The target is a DUF3888 domain-containing protein from Bacillales, possibly just one domain of it: MGQEILEATKTYYGESRLFDSERVIDIVRDEFDDKYDITVQIVTFEGPRMPPYGFDTITLRVPGFEVIKYEHKDVSDITKLPLEAN

The starting binder is a nanobody, numbered sequentially here: QVQLQESGGGLVQAGDSLRLSCAASGRTDSIYVVGWFRQAPGKEREFVAGINWSSGRTHYADFVKGRFTISRDNVKNTVYLQMNSLKPEDTAVYYCAAVDESSGSYYARSWDYWGQGTQVTVSS

Predicted structure:
Amino acid sequence: MGQEILEATKTYYGESRLFDSERVIDIVRDEFDDKYDITVQIVTFEGPRMPPYGFDTITLRVPGFEVIKYEHKDVSDITKLPLEAN
Amino acid sequence: QVQLQESGGGLVQAGDSLRLSCAASGRTDSIYVVGWFRQAPGKEREFVAGINWSSGRTHYADFVKGRFTISRDNVKNTVYLQMNSLKPEDTAVYYCAAVDESSGSYYARSWDYWGQGTQVTVSS
Repeated sequence: MGQEILEATKTYYGESRLFDSERVIDIVRDEFDDKYDITVQIVTFEGPRMPPYGFDTITLRVPGFEVIKYEHKDVSDITKLPLEAN
Repeated sequence: QVQLQESGGGLVQAGDSLRLSCAASGRTDSIYVVGWFRQAPGKEREFVAGINWSSGRTHYADFVKGRFTISRDNVKNTVYLQMNSLKPEDTAVYYCAAVDESSGSYYARSWDYWGQGTQVTVSS
């Protein structure tokens, strides 16, 4: 999934962007085929843990990992981000 | 591997300007971002400024806005920090750091390479 997240962020930003703290927050199954929509949250940044931050929510359709939805939120205060512990 | 070497530190008076250099050597073709950090005695290391290697986009900590400028020279593989209107509270060891994305993952929680630091001392 890391490669698929990277490709989604590259498409959204128009360039590669550093990220971490990915979390799966939702999984929805399509009842009429063998596909799932997986929703992942990440934090993006231009340098590790340095501002500016993106708090981005990405919905991926599996199998195939098509990006269904990309939502971006600017966050200025690192203490308001659900960052992965060191 | 990448080596970073800072230079340009010294003792100056309040109000003076100083330009720091960070020379990168080794396998520099995969550098993604270079940043400047500083650490004063008894304090935690703090971010000062960063520059994206390919796009040239810059970002500054709030406390340095308007006084410091980060720039790069891609021919020399060198990043500069121009520091103007220096204050005694700018006294610190200044470090440059870089993230290397040769793996292509862009998953990064820390800076990969650090210089040894250069001392900047600003007297009143």

The target's site centers on a strand, Leu18 to Asp20, bordered by a helix bearing Leu6 and loops carrying acidic Glu15, Glu22 and Glu46 and nonpolar Pro48 and Met50. All structures and binding effects described here are predicted, not measured. Each step alters the template, the best design so far.

What happens with Arg57Gly/Ser110Val, when the binder's Arg57, in CDR2, forms salt bridges with target Glu15 and Glu46, and Ser110, in CDR3, grazes target Pro48? The pair is predicted to be deleterious. No reliable pose emerges, though losing a positive charge between two carboxylates is a plausible cause.

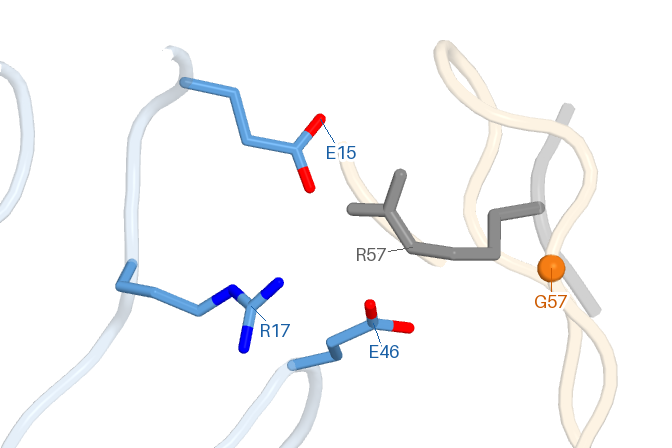
Arg57Gly is shown near target Glu15, Arg17 and Glu46, with the old side chain gray, the new one orange and target residues blue. Only one of the repeated predictions is pictured each time, with dashes for its possible hydrogen bonds; the description keeps to bonds found in a majority of the models.

In CDR1, Tyr32 touches target Leu18 and hydrogen-bonds to the Ser16 backbone, while CDR2's Ser55 brushes target Glu15. How does Tyr32His/Ser55Tyr fare? It comes out ahead in the prediction and becomes the template. His32 keeps the Leu18 contact without the hydrogen bond, Tyr55 lies against Glu15, and binder Asn52 and His59 now meet target Glu46. Fuller coverage of the acidic loops may explain the gain.

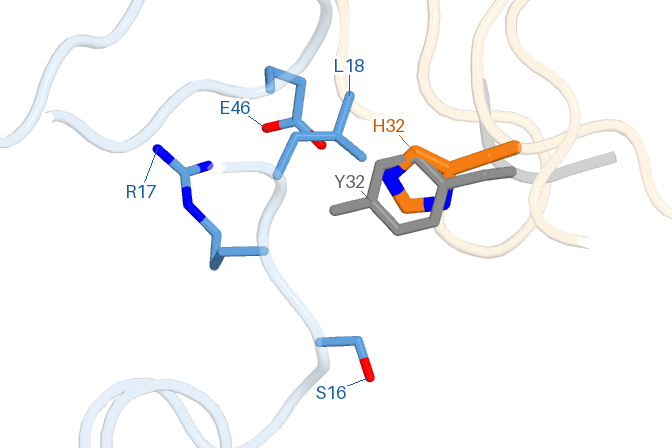
Tyr32His appears beside target Ser16, Leu18 and Glu46.

Binder Val33 contacts target Gly47 and Met50, while Tyr106 rests against target Leu6 and Ser16 through Leu18, pairing backbones with Phe19. What does Val33Tyr/Tyr106Met do? It is predicted to improve binding and is carried forward. Met106 preserves those contacts, Tyr33 also reaches Glu46, and binder His32 bonds to that glutamate's backbone. The added ring may fill out the interface, although neither substitution is tested alone.

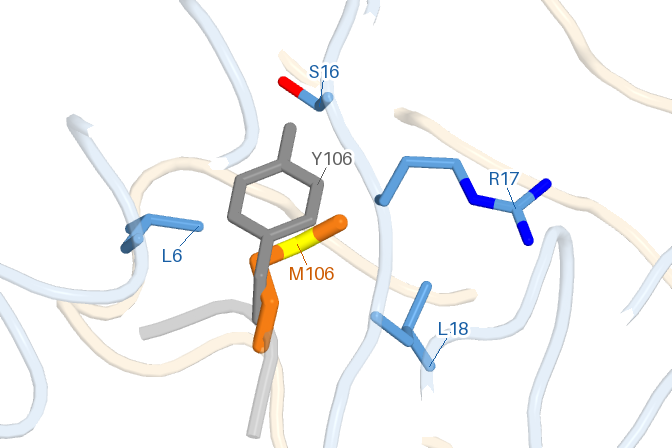
Tyr106Met is drawn with target Leu6, Ser16, Arg17 and Leu18.

What of Arg57Asn/Met106Tyr, which replaces the arginine bridging the target's glutamates and restores tyrosine beside target Leu6 and Leu18? This variant is far less likely to bind, by the model. Its placement is uncertain, but a short, neutral asparagine cannot reproduce the salt bridges.

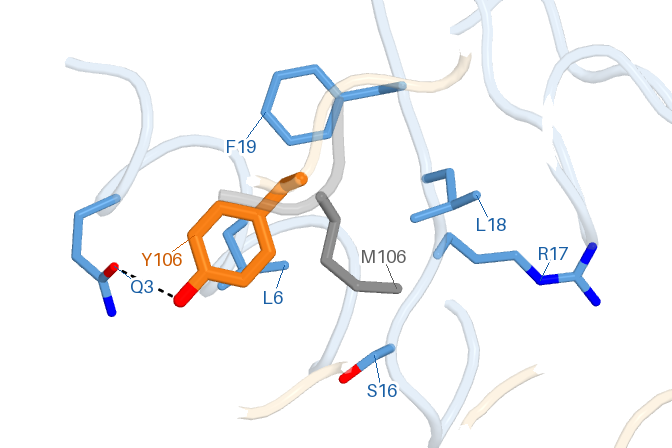
Met106Tyr is shown among target Gln3, Leu6 and Ser16 through Phe19.

Binder Tyr33 and Asn52 both engage target Glu46, Glu101 hydrogen-bonds to target Ser16, and Tyr107 touches target Asp20. Where does Tyr33Pro/Asn52Arg/Glu101Arg/Tyr107Phe land? It falls far behind in the prediction, without a dependable pose. Proline may distort CDR1, or the arginines may crowd the interface, but these effects cannot be separated.

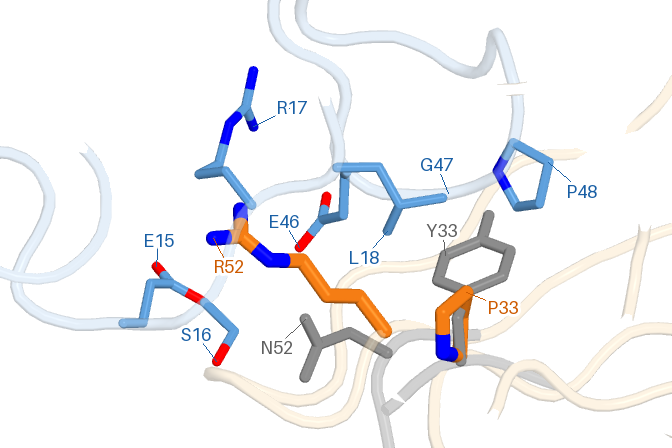
Tyr33Pro and Asn52Arg are overlaid on the template's pose near target Glu15, Leu18 and Glu46.

How does Tyr55Thr/His59Tyr affect a CDR2 in which Tyr55 meets target Glu15 and His59 meets target Pro51? The step is predicted to impair binding greatly. With no trustworthy pose, lost cover over Glu15 and crowding near Pro51 remain guesses.

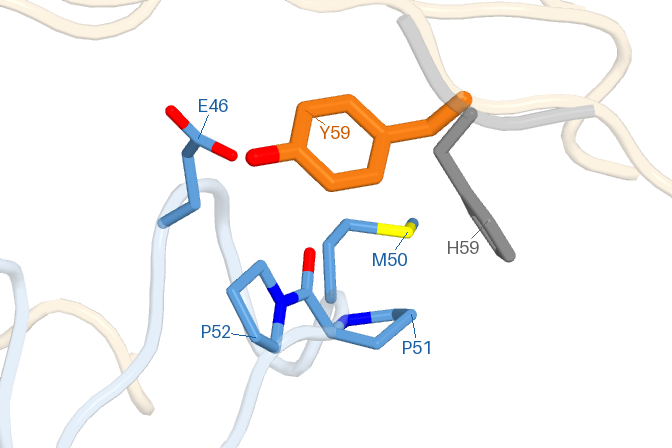
His59Tyr is overlaid on the template's pose near target Glu46, Met50 and Pro51.

Tyr55Trp/Arg57Lys keeps a ring at the target Glu15 contact and a positive charge where arginine bridges Glu15 and Glu46. What follows? The variant is predicted to bind much more weakly. Trp55 gains a hydrogen bond to Glu15, but Lys57 pairs only with Glu46, and binder Tyr33 loses target Met50. Arginine's broad, forked tip probably serves both carboxylates better.

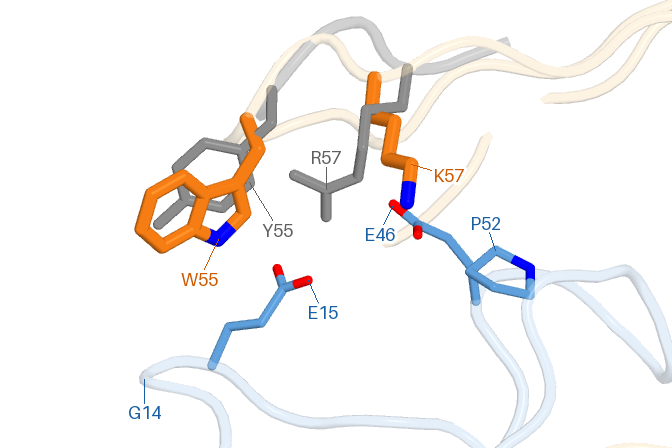
Tyr55Trp and Arg57Lys appear with target Glu15 and Glu46.

Binder Met106 and Ala108 both make backbone hydrogen bonds to target Phe19, with the methionine reaching target Leu6 and the alanine nestled by Leu18, Asp20 and Phe45. What does Met106Val/Ala108Met bring? It is predicted to be strongly deleterious. Val106 loses target Leu6, Ser16 and Arg17, and Met108 lacks alanine's backbone bonds to target Phe19 and Arg49. Shorter reach and weaker strand pairing may both contribute.

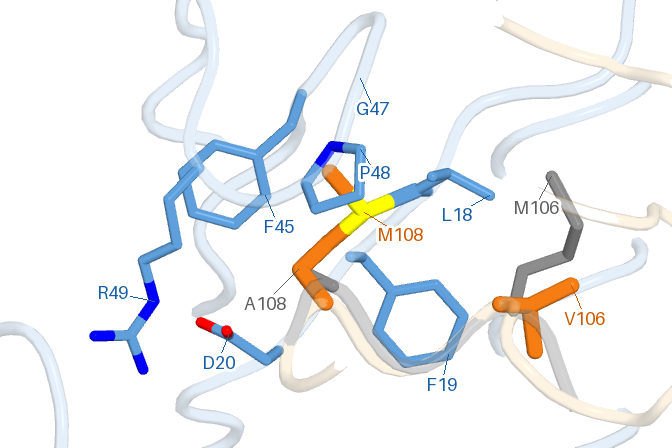
Met106Val and Ala108Met are drawn with target Leu18, Phe19, Asp20 and Arg49.

What about Tyr33Gly/Arg57Ser/Tyr107Ile/Ser110Glu, which changes two partners of target Glu46, the tyrosine at target Asp20 and the serine skimming target Pro48? It comes out far behind in the prediction and cannot be placed reliably. Stripping both ring and charge from around Glu46 is a likely cost.

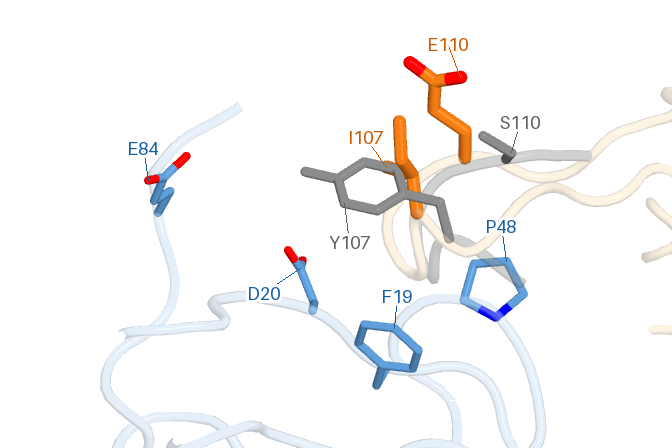
Tyr107Ile and Ser110Glu are shown near target Phe19, Asp20, Pro48 and Glu84.

Arg57Lys/Met106Ala changes the bridge between target Glu15 and Glu46 and the side chain spanning target Leu6 and Leu18. Which way does it go? It is predicted to impair binding. In a shifted pose, Lys57 reaches both glutamates, while Ala106 touches target Leu18, Phe19 and Phe45 but loses Leu6, Ser16 and Arg17. The salt bridges alone thus seem insufficient.

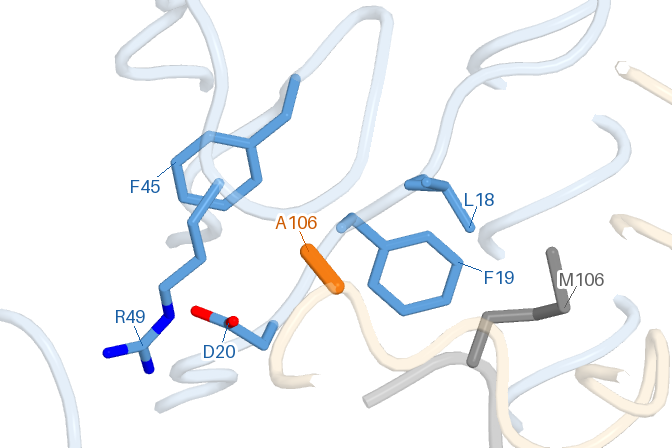
Met106Ala appears near target Leu18, Phe19 and Phe45, with the old binder overlaid on the new pose.

In CDR3, Glu101 bonds to target Ser16, Tyr107 and Ala108 line the target's strand, and Arg109 forms salt bridges with target Asp20 and Glu84 near the like-charged Arg49. How does Glu101Asp/Tyr107Ile/Ala108Arg/Arg109Pro compare? It is predicted to be beneficial and becomes the template. Asp101 has no steady contact, but Ile107 meets target Gly2 and Phe19, Arg108 keeps the Phe19 backbone bond and pairs with target Glu22, and Pro109 settles against target Leu18 and Pro48. Binder Ser103 also bonds to target Gln3. New nonpolar contacts and less repulsion may outweigh the lost salt bridges.

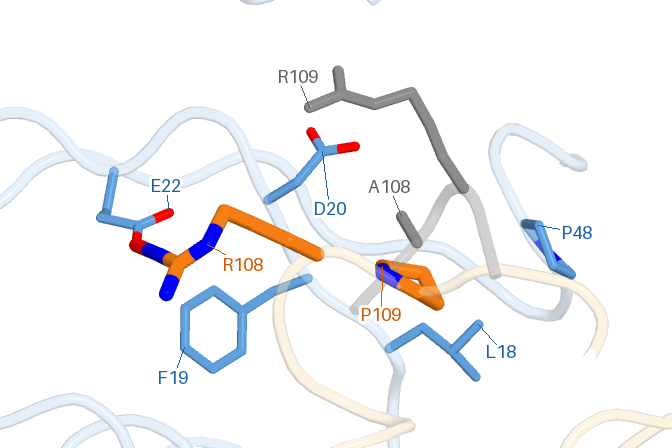
Ala108Arg and Arg109Pro appear near target Leu18, Glu22 and Pro48, with the old binder overlaid on the new pose.

What comes of Tyr33Ser/Trp111Ile, given that Tyr33 covers target Glu46, Gly47 and Met50, and Trp111 leans on target Pro48? By the model, binding becomes much less likely, and no convincing pose is found. Smaller side chains probably cover this loop less well than aromatic rings.

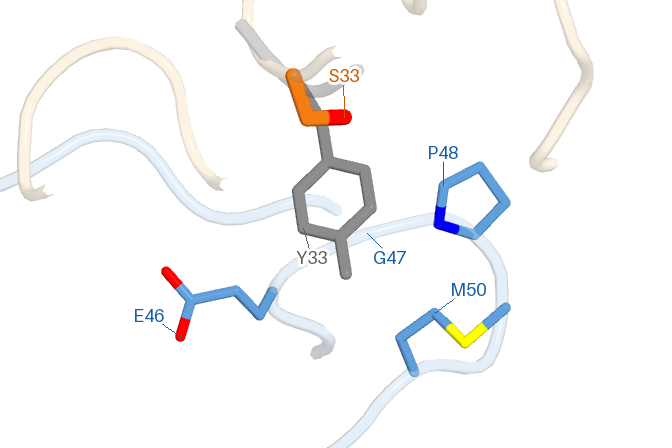
Tyr33Ser is overlaid on the template's pose beside target Glu46, Gly47, Pro48 and Met50.

Binder Met106 and Pro109 both touch target Leu18, reaching Leu6 and Pro48 respectively. What is the effect of Met106Leu/Pro109Arg? Predicted binding is far weaker. Arg109 regains target Glu84 but again approaches Arg49, Leu106 only grazes target Asp20, and binder Arg108 loses its backbone bond to target Phe19. CDR3 appears to slip off the strand.

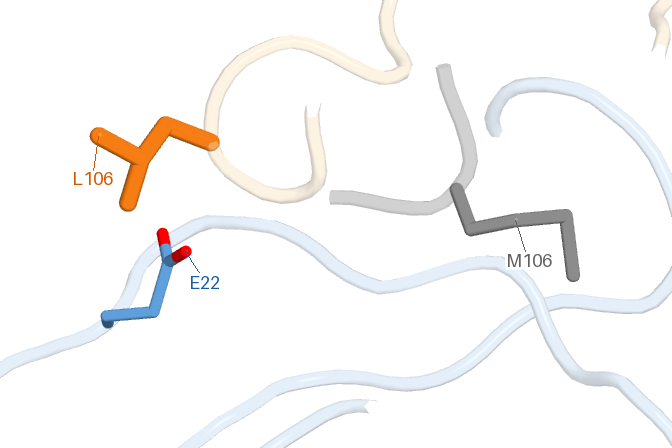
Met106Leu appears with target Glu22, the old binder overlaid on the new pose.

Arg57Glu/Arg108Gly replaces the binder arginines paired with target Glu15 and Glu46 and with target Glu22. How does the model respond? It predicts severely impaired binding, with no settled pose. Glu57 probably repels the acidic pair, and glycine may loosen CDR3.

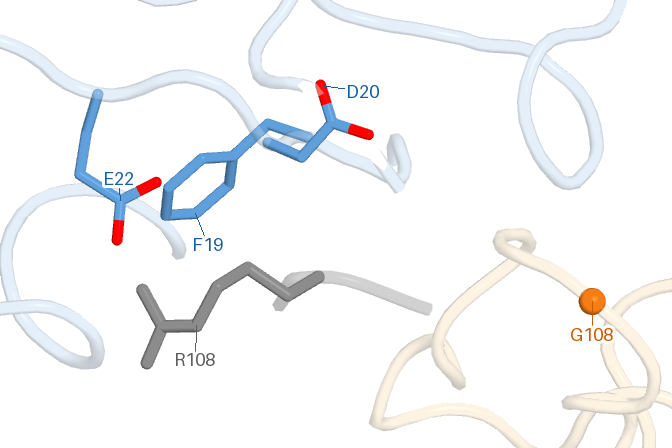
Arg108Gly is overlaid on the template's pose near target Phe19, Asp20 and Glu22.

What if Tyr33Leu/Arg57Leu puts leucines in place of the ring and the charge that contact target Glu46? The variant lands far behind in the prediction. Its pose is unresolved, but nonpolar bulk seems a poor replacement beside these carboxylates.

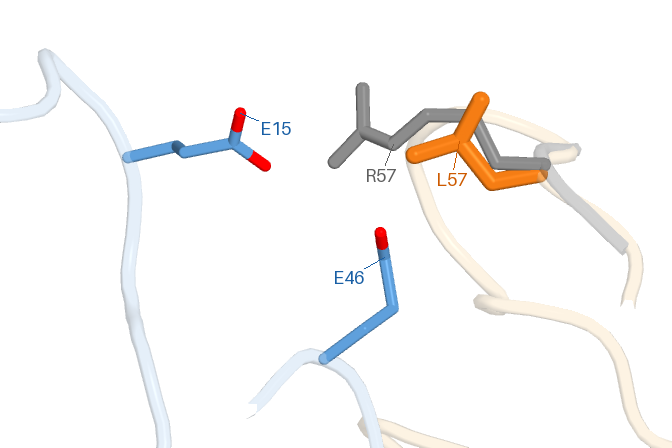
Arg57Leu is overlaid on the template's pose beside target Glu15 and Glu46.

Binder His32 bonds to the target's Glu46 backbone, and Met106 lies along target Leu6 and Ser16 through Leu18. Where does His32Tyr/Met106Arg lead? It is predicted to be highly deleterious. Both new residues bond to the Ser16 backbone, but binder positions 32 and 52 lose their bonds to Glu46, and Ser103 loses target Gln3. Much of the interface survives, so contacts only partly explain the drop.

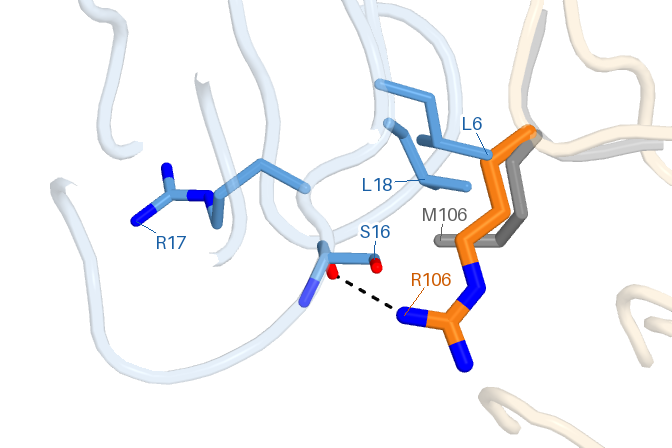
Met106Arg is drawn with target Leu6, Ser16, Arg17 and Leu18.

How does Gly104Ala/Arg108Asn do, when Gly104 has no steady target contact and Arg108 forms a salt bridge with target Glu22? It is predicted to bind more tightly and is kept. Asn108 hydrogen-bonds to Glu22 and retains backbone pairing with target Phe19, while binder Ile107 gains target Leu6. Ala104 still has no steady contact, though it may stiffen the loop.

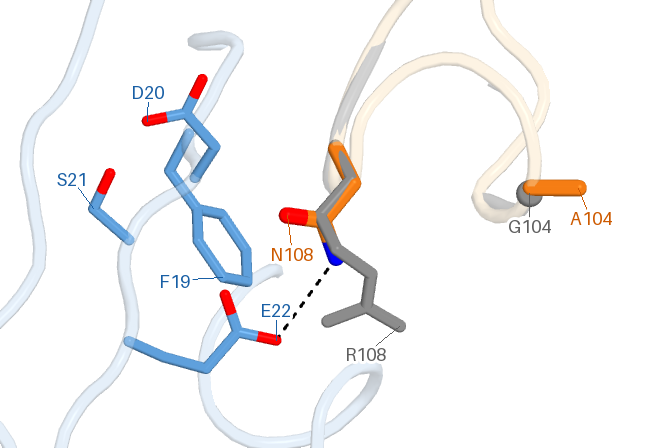
Gly104Ala and Arg108Asn are shown with target Phe19 through Glu22.

This design is the best overall, far ahead of the start in the prediction and with a confidently modelled interface. It carries Tyr32His/Val33Tyr/Ser55Tyr/Glu101Asp/Gly104Ala/Tyr106Met/Tyr107Ile/Ala108Asn/Arg109Pro, giving the sequence: QVQLQESGGGLVQAGDSLRLSCAASGRTDSIHYVGWFRQAPGKEREFVAGINWSYGRTHYADFVKGRFTISRDNVKNTVYLQMNSLKPEDTAVYYCAAVDDSSASMINPSWDYWGQGTQVTVSS

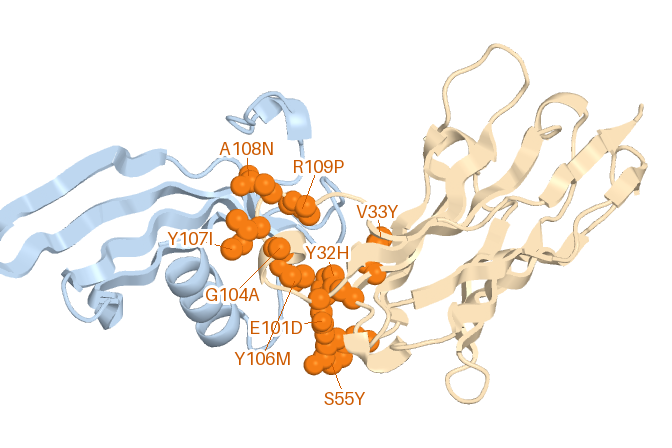
The final complex shows the target in pale blue and the binder in pale orange, with changed side chains as orange spheres.

The predictions favor a binder that holds both the target's acidic loops and its strand, although no substitution is tested alone. Around target Glu15 and Glu46, they favor binder Arg57 for salt bridges, His32 and Asn52 for hydrogen bonds, and tyrosine rings at 33 and 55. Along the strand, they favor backbone bonds from binder 106 and 108 to target Phe19, with long, unbranched Met106, nonpolar Ile107 toward the helix, and polar Asn108 facing target Glu22. Binder Pro109 and Trp111 supply nonpolar cover for target Pro48. They disfavor combinations that replace Arg57, even with lysine, remove the rings at 33, 55 or 111, exchange Met106, or break the backbone pairing with the strand.